The target is an esterase from the Xanthomonadaceae, an enzyme that hydrolyses ester bonds. Its binding site is built mostly from loops, with contributions from helices and a strand, and the binder is a 113-residue nanobody.

Target sequence: MLLPMQTPPVLETGSDHALQFHVPDADPPPGGFPLVWLLDAPTTWAPMRHALDESGSADSIAVVGIGWEGEGPVDQGRRRRDFTLAAASEVPGPRGGGEWGHDGDCGGFLELLVDTLQPRAVDMLPVDPRRQVLVGHSLSGLFALHALMTGAGTFAGYVAASPSIWWDDARILDAARSADWSHAAGARVLVTVGSEEQRVGPERPASVAGEDAAATLGEPHMVDNASLFAELLRSRGLDCRFELFEGEGHGTVLPFAMAAAVELVEALRAS

Starting binder: EVQLVESGGGVVQPGGSLRLSCVASRIIGLDTPIAWYRQTPGNQRDWLATIYYGGTTSYADSVKGRFTVSRDNAKNTVYLQMNSLRPEDTALYYCRDEDFEYWGQGTLVTVSS

In silico complex, binder last:
């Protein structure tokens, strides 16, 4: 007797993205599991898995991690394409950083996510289409704020961990001040940052002669910007929680930010 | 771009070992992904290994099993342990902060045949 050969389903992205999946083994609740869309999976996947395991939520929350095809470090050009707007000229990085280009197309990535990936995931996975949460960190945290501001409301929650609001002279803050937030009224928002992130990036090294270089370092103001953005959202009537993680830096914040994201997702199941 | 400083390069026999260091100027400056690259004259920089927050690592196939990346937070240092070195490993070795895209100045490794 020949057993049938089963080819596992493949979720085709139609793009250069790579997906990772966590789907609980447990029976799904009525309506399906809440679903996390986890951006920057190469850096965020392991912290999210740890947060799920520590909270016991690995049996109750599904996750789709989004990264890019290929081995090695993330191609920063593709990352900027997906998470930033096009700019009129080259965008400088944080003080002393690289050049970030002007070729962003985060609108295209948002369309891929909303028009292609979300419907396919809902068709293929036992997930609740009404309880989807977008989670980003750093540049993808900036994207999460952009998606909140311009999206159709397909996410019930948005998590912007250590968002790179400094990008393009904090252009997103100016846009947020003038934006109509009525489409986002039902969303739950979490903005997090580590207290050590106000001054992110390496210090200017001392010269060969030992001159004091520390006074010339700029900083991306990540703590102030995150706090200000959260205050802006609250002033517009959005349900936005701000979390400052004392003593944590840009990468060490991730376990705390992901744990807070899991808490946000857990709260959604009551609705 | 000179905020990351590589050291530990030198001349070694084939089959030998070296440990490279990448030191950041700030105590918490290596809490982002740090990658190692190498470059020979006239060629692009080739990625070798990355260490992420929490100690997760990844390696290029060409060095997997021979090179190990590690982090010492107390010293604000990332290491590249290179074992079973071959003449093809001769190159200028760089570390890079992947979030903010800073490069070090490089340290030369020569594996003499």
């Amino acid at each position: 007797m020949l057993l049938p050969m089963q080819t596992p389903p493949v979720l085709e992205t139609g793009s250069d993205h790579a997906l990772q999946f966590h789907v609980p083994d447990a029976d799904p609740p009525p309506g399906g599991f809440p679903l996390v869309w986890l951006l920057d999976a190469p850096t965020t996947w392991a912290p999210m898995r740890h947060a799920l395991d520590e909270s016991g939520s690995a049996d109750s929350i599904a996750v789709v991690g989004i990264g890019w095809e290929g081995e090695g470090p993330v191609d920063q050009g593709r990352r900027r394409r997906d998470f930033t707007l096009a700019a009129a000229s080259e965008v400088p990085g944080p003080r002393g950083g690289g050049e970030w280009g002007h070729d962003g197309d985060c609108g295209g990535f948002l369309e891929l996510l909303v028009d292609t990936l979300q419907p396919r995931a809902v068709d293929m996975l036992p997930v609740d289409p009404r309880r989807q949460v977008l989670v980003g960190h750093s540049l993808s945290g900036l994207f999460a704020l952009h998606a909140l501001m311009t999206g159709a409301g397909t996410f019930a929650g948005y998590v912007a961990a250590s968002p790179s609001i400094w990008w393009d002279d904090a252009r997103i803050l100016d846009a947020a001040r003038s934006a109509d937030w009525s489409h986002a009224a039902g969303a739950r928002v979490l903005v997090t940052v580590g207290s050590e992130e106000q001054r992110v990036g390496p210090e200017r090294p001392a010269s060969v002669a030992g001159e004091d270089a520390a006074a010339t370092l700029g900083e991306p103001h990540m703590v102030d910007n995150a706090s200000l953005f959260a205050e802006l959202l609250r002033s517009r009537g959005l349900d936005c929680r701000f979390e400052l993680f004392e003593g944590e830096g840009h990468g060490t914040v991730l376990p705390f930010a992901m744990a807070a994201a899991v808490e946000l997702v857990e709260a959604l199941r009551a609705s | 771009e000179v905020q990351l400083v590589e050291s530990g390069g030198g001349v070694v026999q084939p089959g030998g070992s070296l440990r490279l260091s990448c030191v950041a100027s700030r105590i918490i400056g290596l809490d982002t992904p740090i990658a190692w690259y190498r470059q020979t004259p006239g060629n692009q920089r080739d990625w070798l290994a990355t260490i992420y927050y929490g100690g997760t690592t990844s390696y290029a196939d060409s060095v997997k099993g021979r090179f190990t990346v590690s982090r010492d937070n107390a010293k604000n240092t990332v290491y590249l342990q290179m074992n079973s070195l071959r003449p093809e490993d001769t190159a200028l070795y760089y570390c890079r902060d992947e979030d903010f895209e800073y490069w070090g100045q490089g340290t030369l490794v020569t594996v003499s045949s």

Every structure and effect on binding here comes from computation, not experiment. Numbering is sequential along each chain rather than by an antibody scheme, and residues are the binder's unless assigned to the target. Each step mutates the parent sequence, meaning the best design so far, and only improvements carry forward.

## Step 1: Asp31 and Tyr52

In CDR1, Asp31 hydrogen-bonds to the backbone of target His250 and Gly251; in CDR2, Tyr52 rests against target Thr43. Does the binder bind better with glutamine in place of Asp31 and leucine in place of Tyr52?

No, it is predicted to bind worse. No reliable bound arrangement emerges, and either mutation could be responsible.

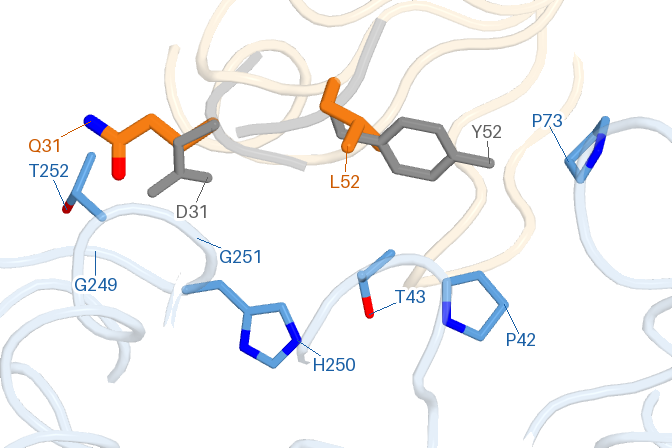
Gln31 and Leu52 near target Thr43 and His250, with old side chains gray, new ones orange and target residues blue. Each close-up shows one of several predicted models, with close polar atoms joined by dashes; the discussion ignores those that don't recur across predictions.

## Step 2: Tyr53

Tyr53 in CDR2 lies against target Gly251, Thr252 and Pro255. How would glutamate in its place change the interaction?

It would weaken it, by prediction, leaving the binder's placement uncertain. This uncharged patch probably suits an aromatic ring better than a carboxylate, which is costly to remove from water.

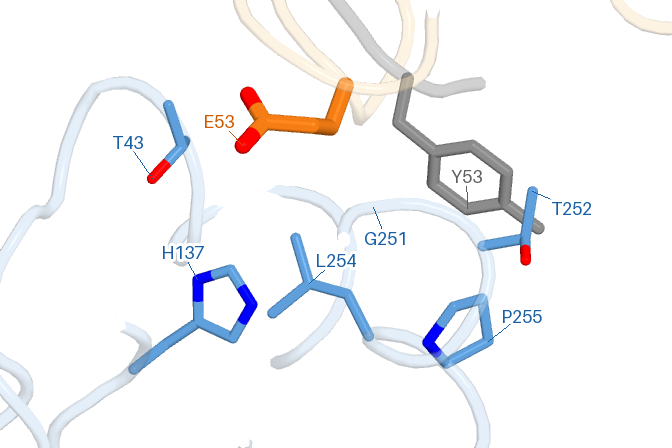
Glutamate in place of Tyr53, near target Gly251, Thr252 and Pro255.

## Step 3: Asp31 and Pro33

Pro33 in CDR1 grazes target Thr43, while Asp31 holds the target's backbone. Would you expect glutamine in place of Asp31 and isoleucine in place of Pro33 to loosen the hold?

Yes, the predicted hold loosens. There is no dependable structure to show why.

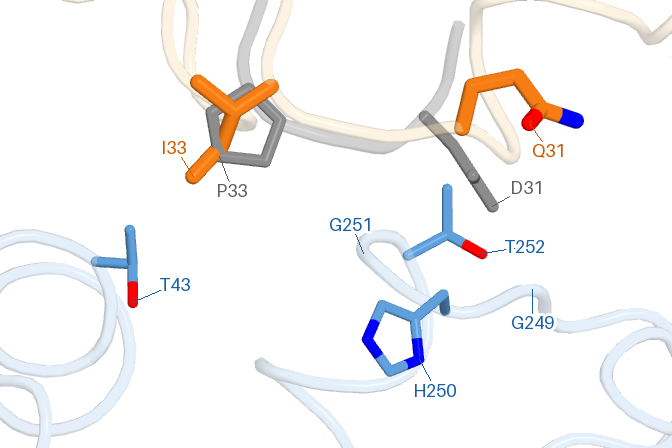
Gln31 and Ile33 near target Thr43 and His250.

## Step 4: Asp31 and Ile34

Unlike Asp31, Ile34 in CDR1 has no lasting target contact. What does methionine in its place, with glutamine in place of Asp31, do to affinity?

It lowers predicted affinity, and the pose is unresolved. Suspicion falls on the recurring glutamine.

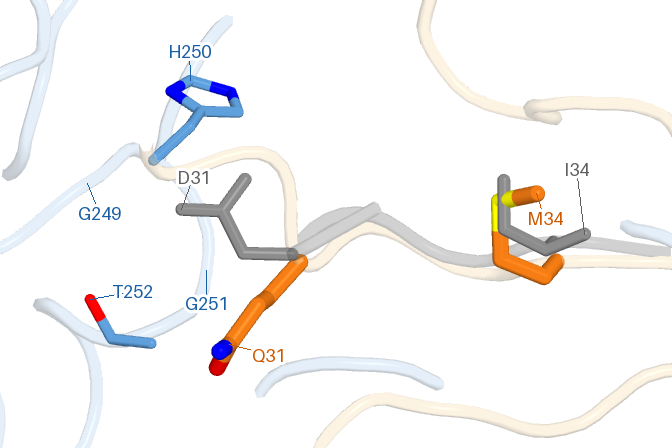
Gln31 and Met34, with target Gly249 to Thr252.

## Step 5: Asp31

Does glutamine in place of Asp31 alone, at its contact with target His250 to Thr252, make a weaker binder?

Yes, a weaker one is predicted, with no trustworthy pose. Glutamine is longer than aspartate and neutral, so in this parent sequence it may fit the target's backbone poorly.

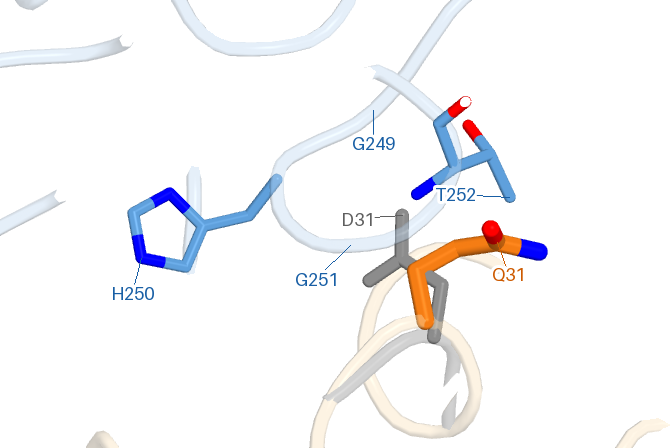
The Gln31 variant laid onto the earlier pose, beside target Gly249 to Thr252.

## Step 6: Asp31 and Thr56

Thr56 in CDR2 makes no consistent target contact. Would serine in its place, plus glutamine in place of the hydrogen-bonding Asp31, make binding worse or better?

Worse, the prediction says, again without a settled pose. Serine does not offset the glutamine.

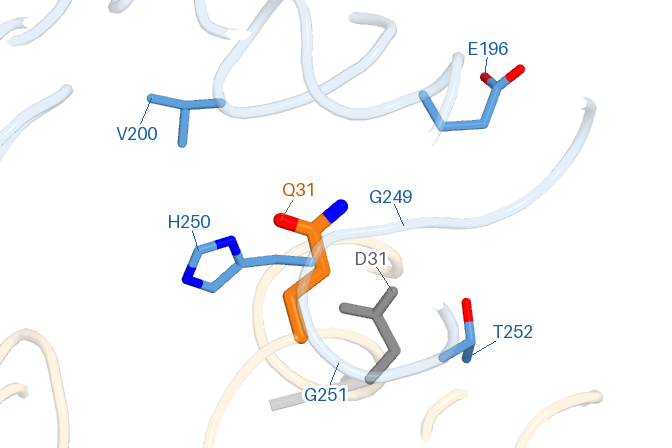
Gln31 with target Glu196, Val200 and His250.

## Step 7: Ile28, Asp31 and Tyr52

Ile28 in CDR1 leans on target Glu196. Does the binder bind better with lysine in place of Ile28, glutamine in place of Asp31 and leucine in place of Tyr52?

No, predicted binding is about the same, so the parent sequence stays. The binder shifts, and Gln31 hydrogen-bonds to target His250, Gly251 and Thr252. Only Lys28 distinguishes this from step 1, so it accounts for the recovery, perhaps through attraction to target Glu196, which it merely brushes.

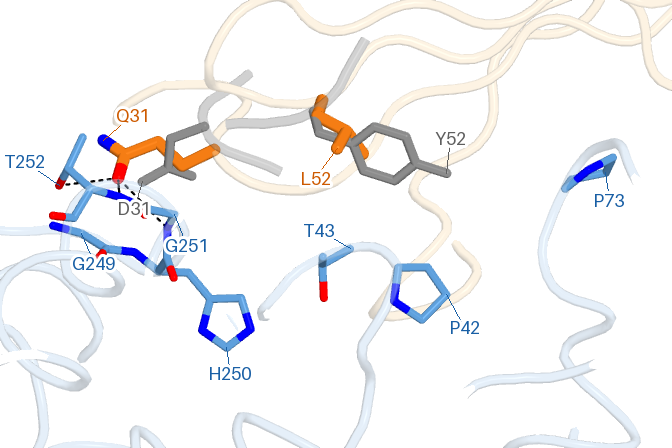
Gln31 and Leu52 near target Thr43 and Gly249 to Thr252.

## Step 8: Arg26 and Asp99

Arg26 in CDR1 skims target Val200 to Pro202, and Asp99 in CDR3 touches target His250. How would methionine in place of Arg26 and phenylalanine in place of Asp99 change the interaction?

They likely wouldn't change it, as modelled. Met26 meets target Gly201 and Pro202, and Phe99 adds target His137, but losses elsewhere, including a hydrogen bond to target Gln76, may cancel the gains.

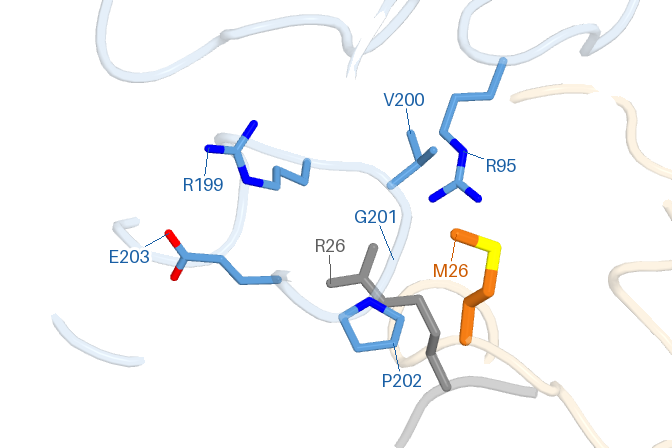
Methionine in place of Arg26, near target Gly201 and Pro202.

## Step 9: Three tyrosines

Tyr52, Tyr53 and CDR3's Tyr102 touch target Thr43, Gly251 and Pro202, respectively. Would you expect histidine in place of Tyr52, phenylalanine in place of Tyr53 and aspartate in place of Tyr102 to loosen the hold?

Yes, the computed hold loosens. With no reliable pose and three simultaneous mutations, the cause stays open.

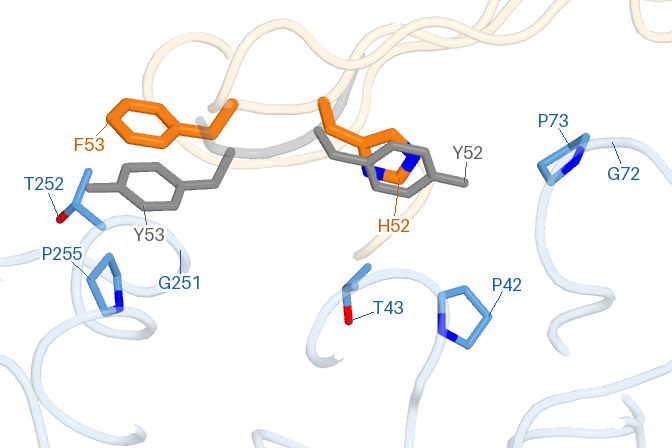
His52 and Phe53 near target Thr43, Gly251 and Pro255.

## Step 10: Pro33 and Tyr52

Both residues border target Thr43. What do isoleucine in place of Pro33 and leucine in place of Tyr52 do to affinity?

They raise predicted affinity, and both enter the parent sequence. Each presses against target Thr43, while Tyr53 gains target His137. Branched hydrocarbons plausibly suit threonine's methyl group, though neither mutation can take sole credit.

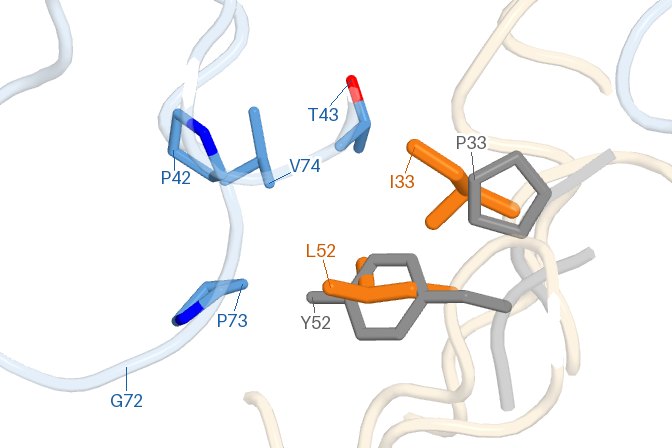
Ile33 and Leu52 near target Pro42, Thr43 and Pro73.

## Step 11: Asp31, Ile33 and Tyr53

Asp31 bonds to the target's backbone, Ile33 touches target Thr43, and Tyr53 reaches target His137 and Leu254. Do leucine in place of Asp31, asparagine in place of Ile33 and glutamine in place of Tyr53 make a weaker binder?

Yes, a far weaker one in the prediction, with no clear placement. Leucine's side chain cannot hydrogen-bond, and the two amides offer less nonpolar surface, so several contacts may suffer together.

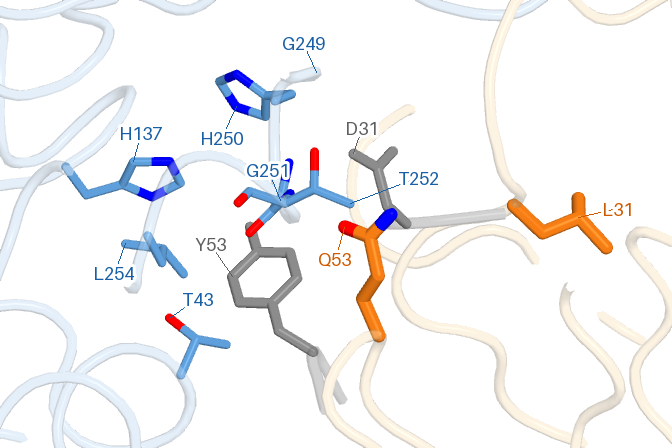
Leu31 and Gln53 near target His137, His250 and Leu254.

## Step 12: Ile28

Ile28 now only brushes target Glu196 and Arg199 to Gly201. Would lysine in its place make binding worse or better?

Far better, by prediction, and Lys28 is kept. It settles against target Glu196, probably helped by their opposite charges. The binder shifts: Asp31 gains a hydrogen bond to target Thr252 and Tyr53 reaches target His250, although Ile33 eases off target Thr43.

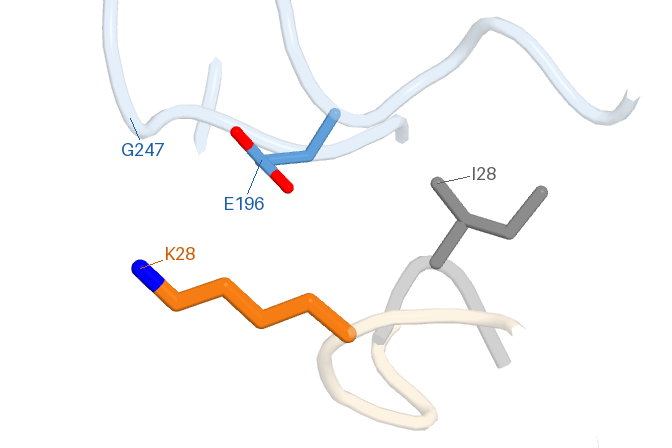
Lysine in place of Ile28 near target Glu196, with the old binder laid onto the new pose.

## Step 13: Gly29, Asp31 and Gly54

Neither Gly29 in CDR1 nor Gly54 in CDR2 keeps a target contact, while Asp31 bonds to target His250 through Thr252. Does the binder bind better with valine in place of Gly29, glutamine in place of Asp31 and aspartate in place of Gly54?

Yes, predicted binding improves, and all three carry forward. Gln31 keeps aspartate's hydrogen bonds, suggesting again that Lys28 helps accommodate it. Val29 and Asp54 find no steady partners, so the mutated residues' contacts do not explain the gain. A shift bringing Leu30 onto target Thr252 and framework Trp47 onto target Glu71 and Gly72 may contribute.

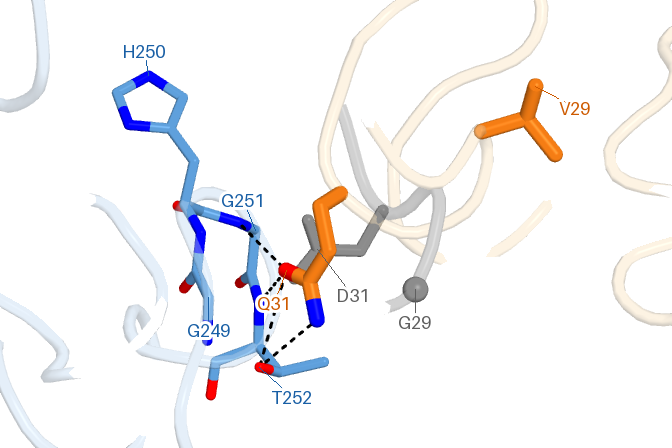
Val29 and Gln31, with target Gly249 to Thr252.

## Step 14: Ile33, Tyr53 and Glu98

Ile33 grazes target Thr43, Tyr53 nestles among target His137, His250 and Leu254, and CDR3's Glu98 touches target Gln76. How would methionine in place of Ile33, phenylalanine in place of Tyr53 and proline in place of Glu98 change the interaction?

They would greatly weaken the modelled interaction, leaving no credible pose. Proline may distort CDR3, or the tyrosine hydroxyl may matter, but no mutation is isolated.

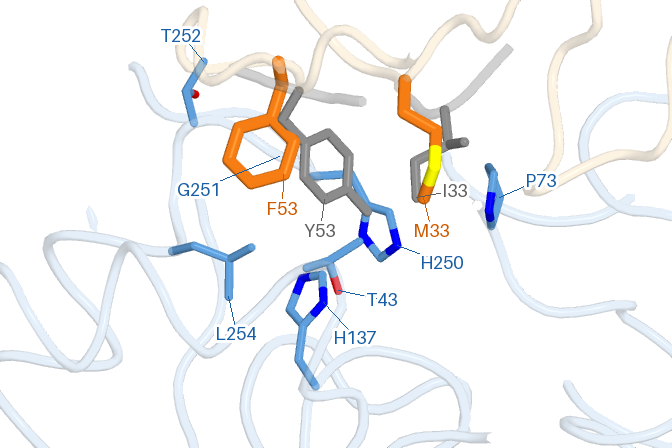
Met33 and Phe53 near target Thr43, His137 and His250.

## Step 15: Leu30 and Ser58

Leu30 in CDR1 touches target Thr252, and Ser58 in CDR2 touches target Pro73. Would you expect phenylalanine in place of Leu30 and aspartate in place of Ser58 to loosen the hold?

No, the predicted hold is essentially unchanged, and neither is kept. Both retain the same partners, which suggests some tolerance here.

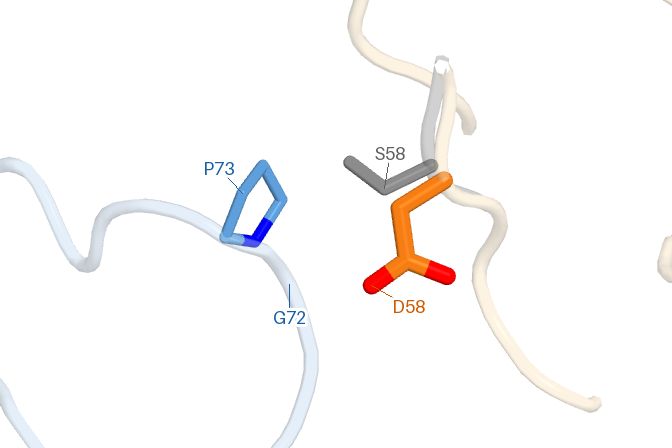
Aspartate in place of Ser58, beside target Gly72 and Pro73.

## Step 16: Ile27 and Tyr102

Ile27 in CDR1 lies against target Arg199, and Tyr102 just reaches target Pro220. What do leucine in place of Ile27 and aspartate in place of Tyr102 do to affinity?

They lower computed affinity. Asp102 forms a salt bridge with target Arg95, but Leu27 loses contact, and the shifted binder gives up packing by Ser58 and Arg96. Those losses apparently outweigh the new charge pair.

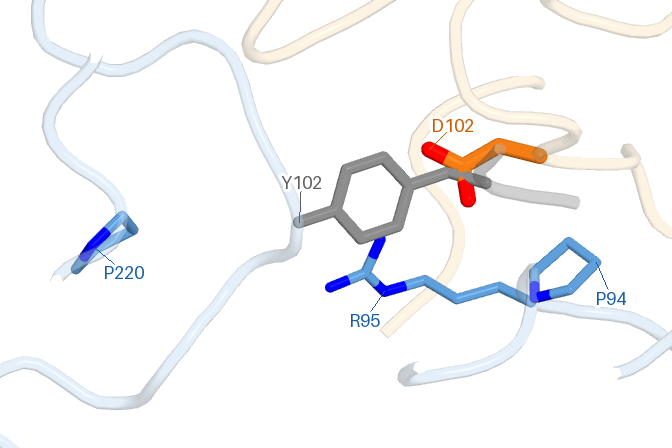
Aspartate in place of Tyr102, near target Arg95 and Pro220.

## Step 17: Gln31 and Glu101

Gln31 bonds to target His250 through Thr252, and CDR3's Glu101 forms a salt bridge with target Arg80. Does aspartate in place of each make a weaker binder?

Yes, a weaker binder is predicted. Asp31 lacks the hydrogen bonds to the target's His250 backbone and Thr252 side chain, and Asp101 touches target Pro94 instead of forming the bridge. The shorter side chains probably lack the reach in this pose, though their effects cannot be separated.

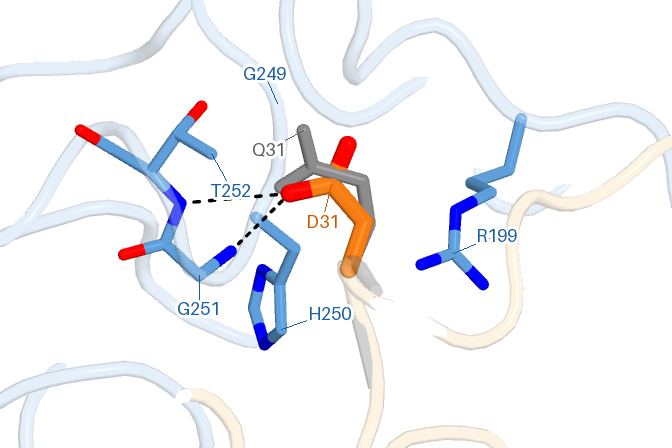
Aspartate in place of Gln31, beside target Gly249 to Thr252.

## What this target wants

The best design comes from step 13 and is predicted to bind far better than the start. It carries Lys28, Val29, Gln31, Ile33, Leu52 and Asp54.

Final binder: EVQLVESGGGVVQPGGSLRLSCVASRIKVLQTIIAWYRQTPGNQRDWLATILYDGTTSYADSVKGRFTVSRDNAKNTVYLQMNSLRPEDTALYYCRDEDFEYWGQGTLVTVSS

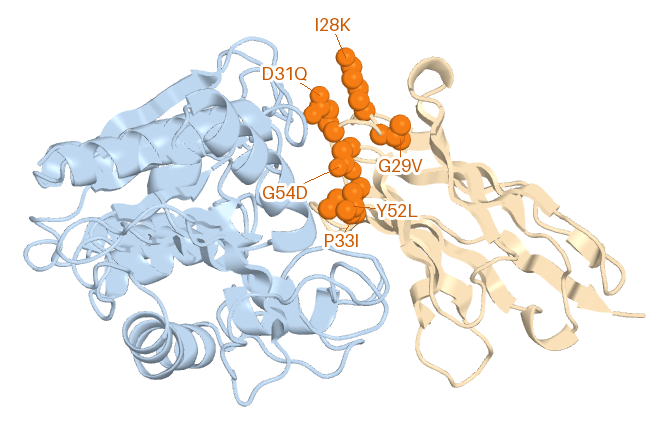
The final complex, with the target pale blue, the binder pale orange and side chains that differ from the start as orange spheres.

The predictions favor a polar residue at position 31 that hydrogen-bonds to target His250 through Thr252, with glutamine serving well only alongside Lys28. That lysine gives the clearest single gain, perhaps by steering CDR1 near target Glu196, although it is not a firm contact in the final complex.

In CDR2 they favor leucine at 52, introduced together with Ile33, against target Thr43, and tyrosine at 53 among target His137, His250 and Leu254. In CDR3, aromatic Phe100 lies against target Trp166, Pro220 and Met222, and the long acidic Glu101 reaches target Arg80. Framework Trp47 covers target Glu71 to Pro73, and Trp103 meets target Pro94 and Trp100. The binder's Phe100 and these two tryptophans remain untested by mutation.

The predictions disfavor glutamate at 53 and, less certainly because the mutations come in groups, other replacements of Tyr53, leucine at 27 or 31, proline at 98 and aspartate at 101 or 102.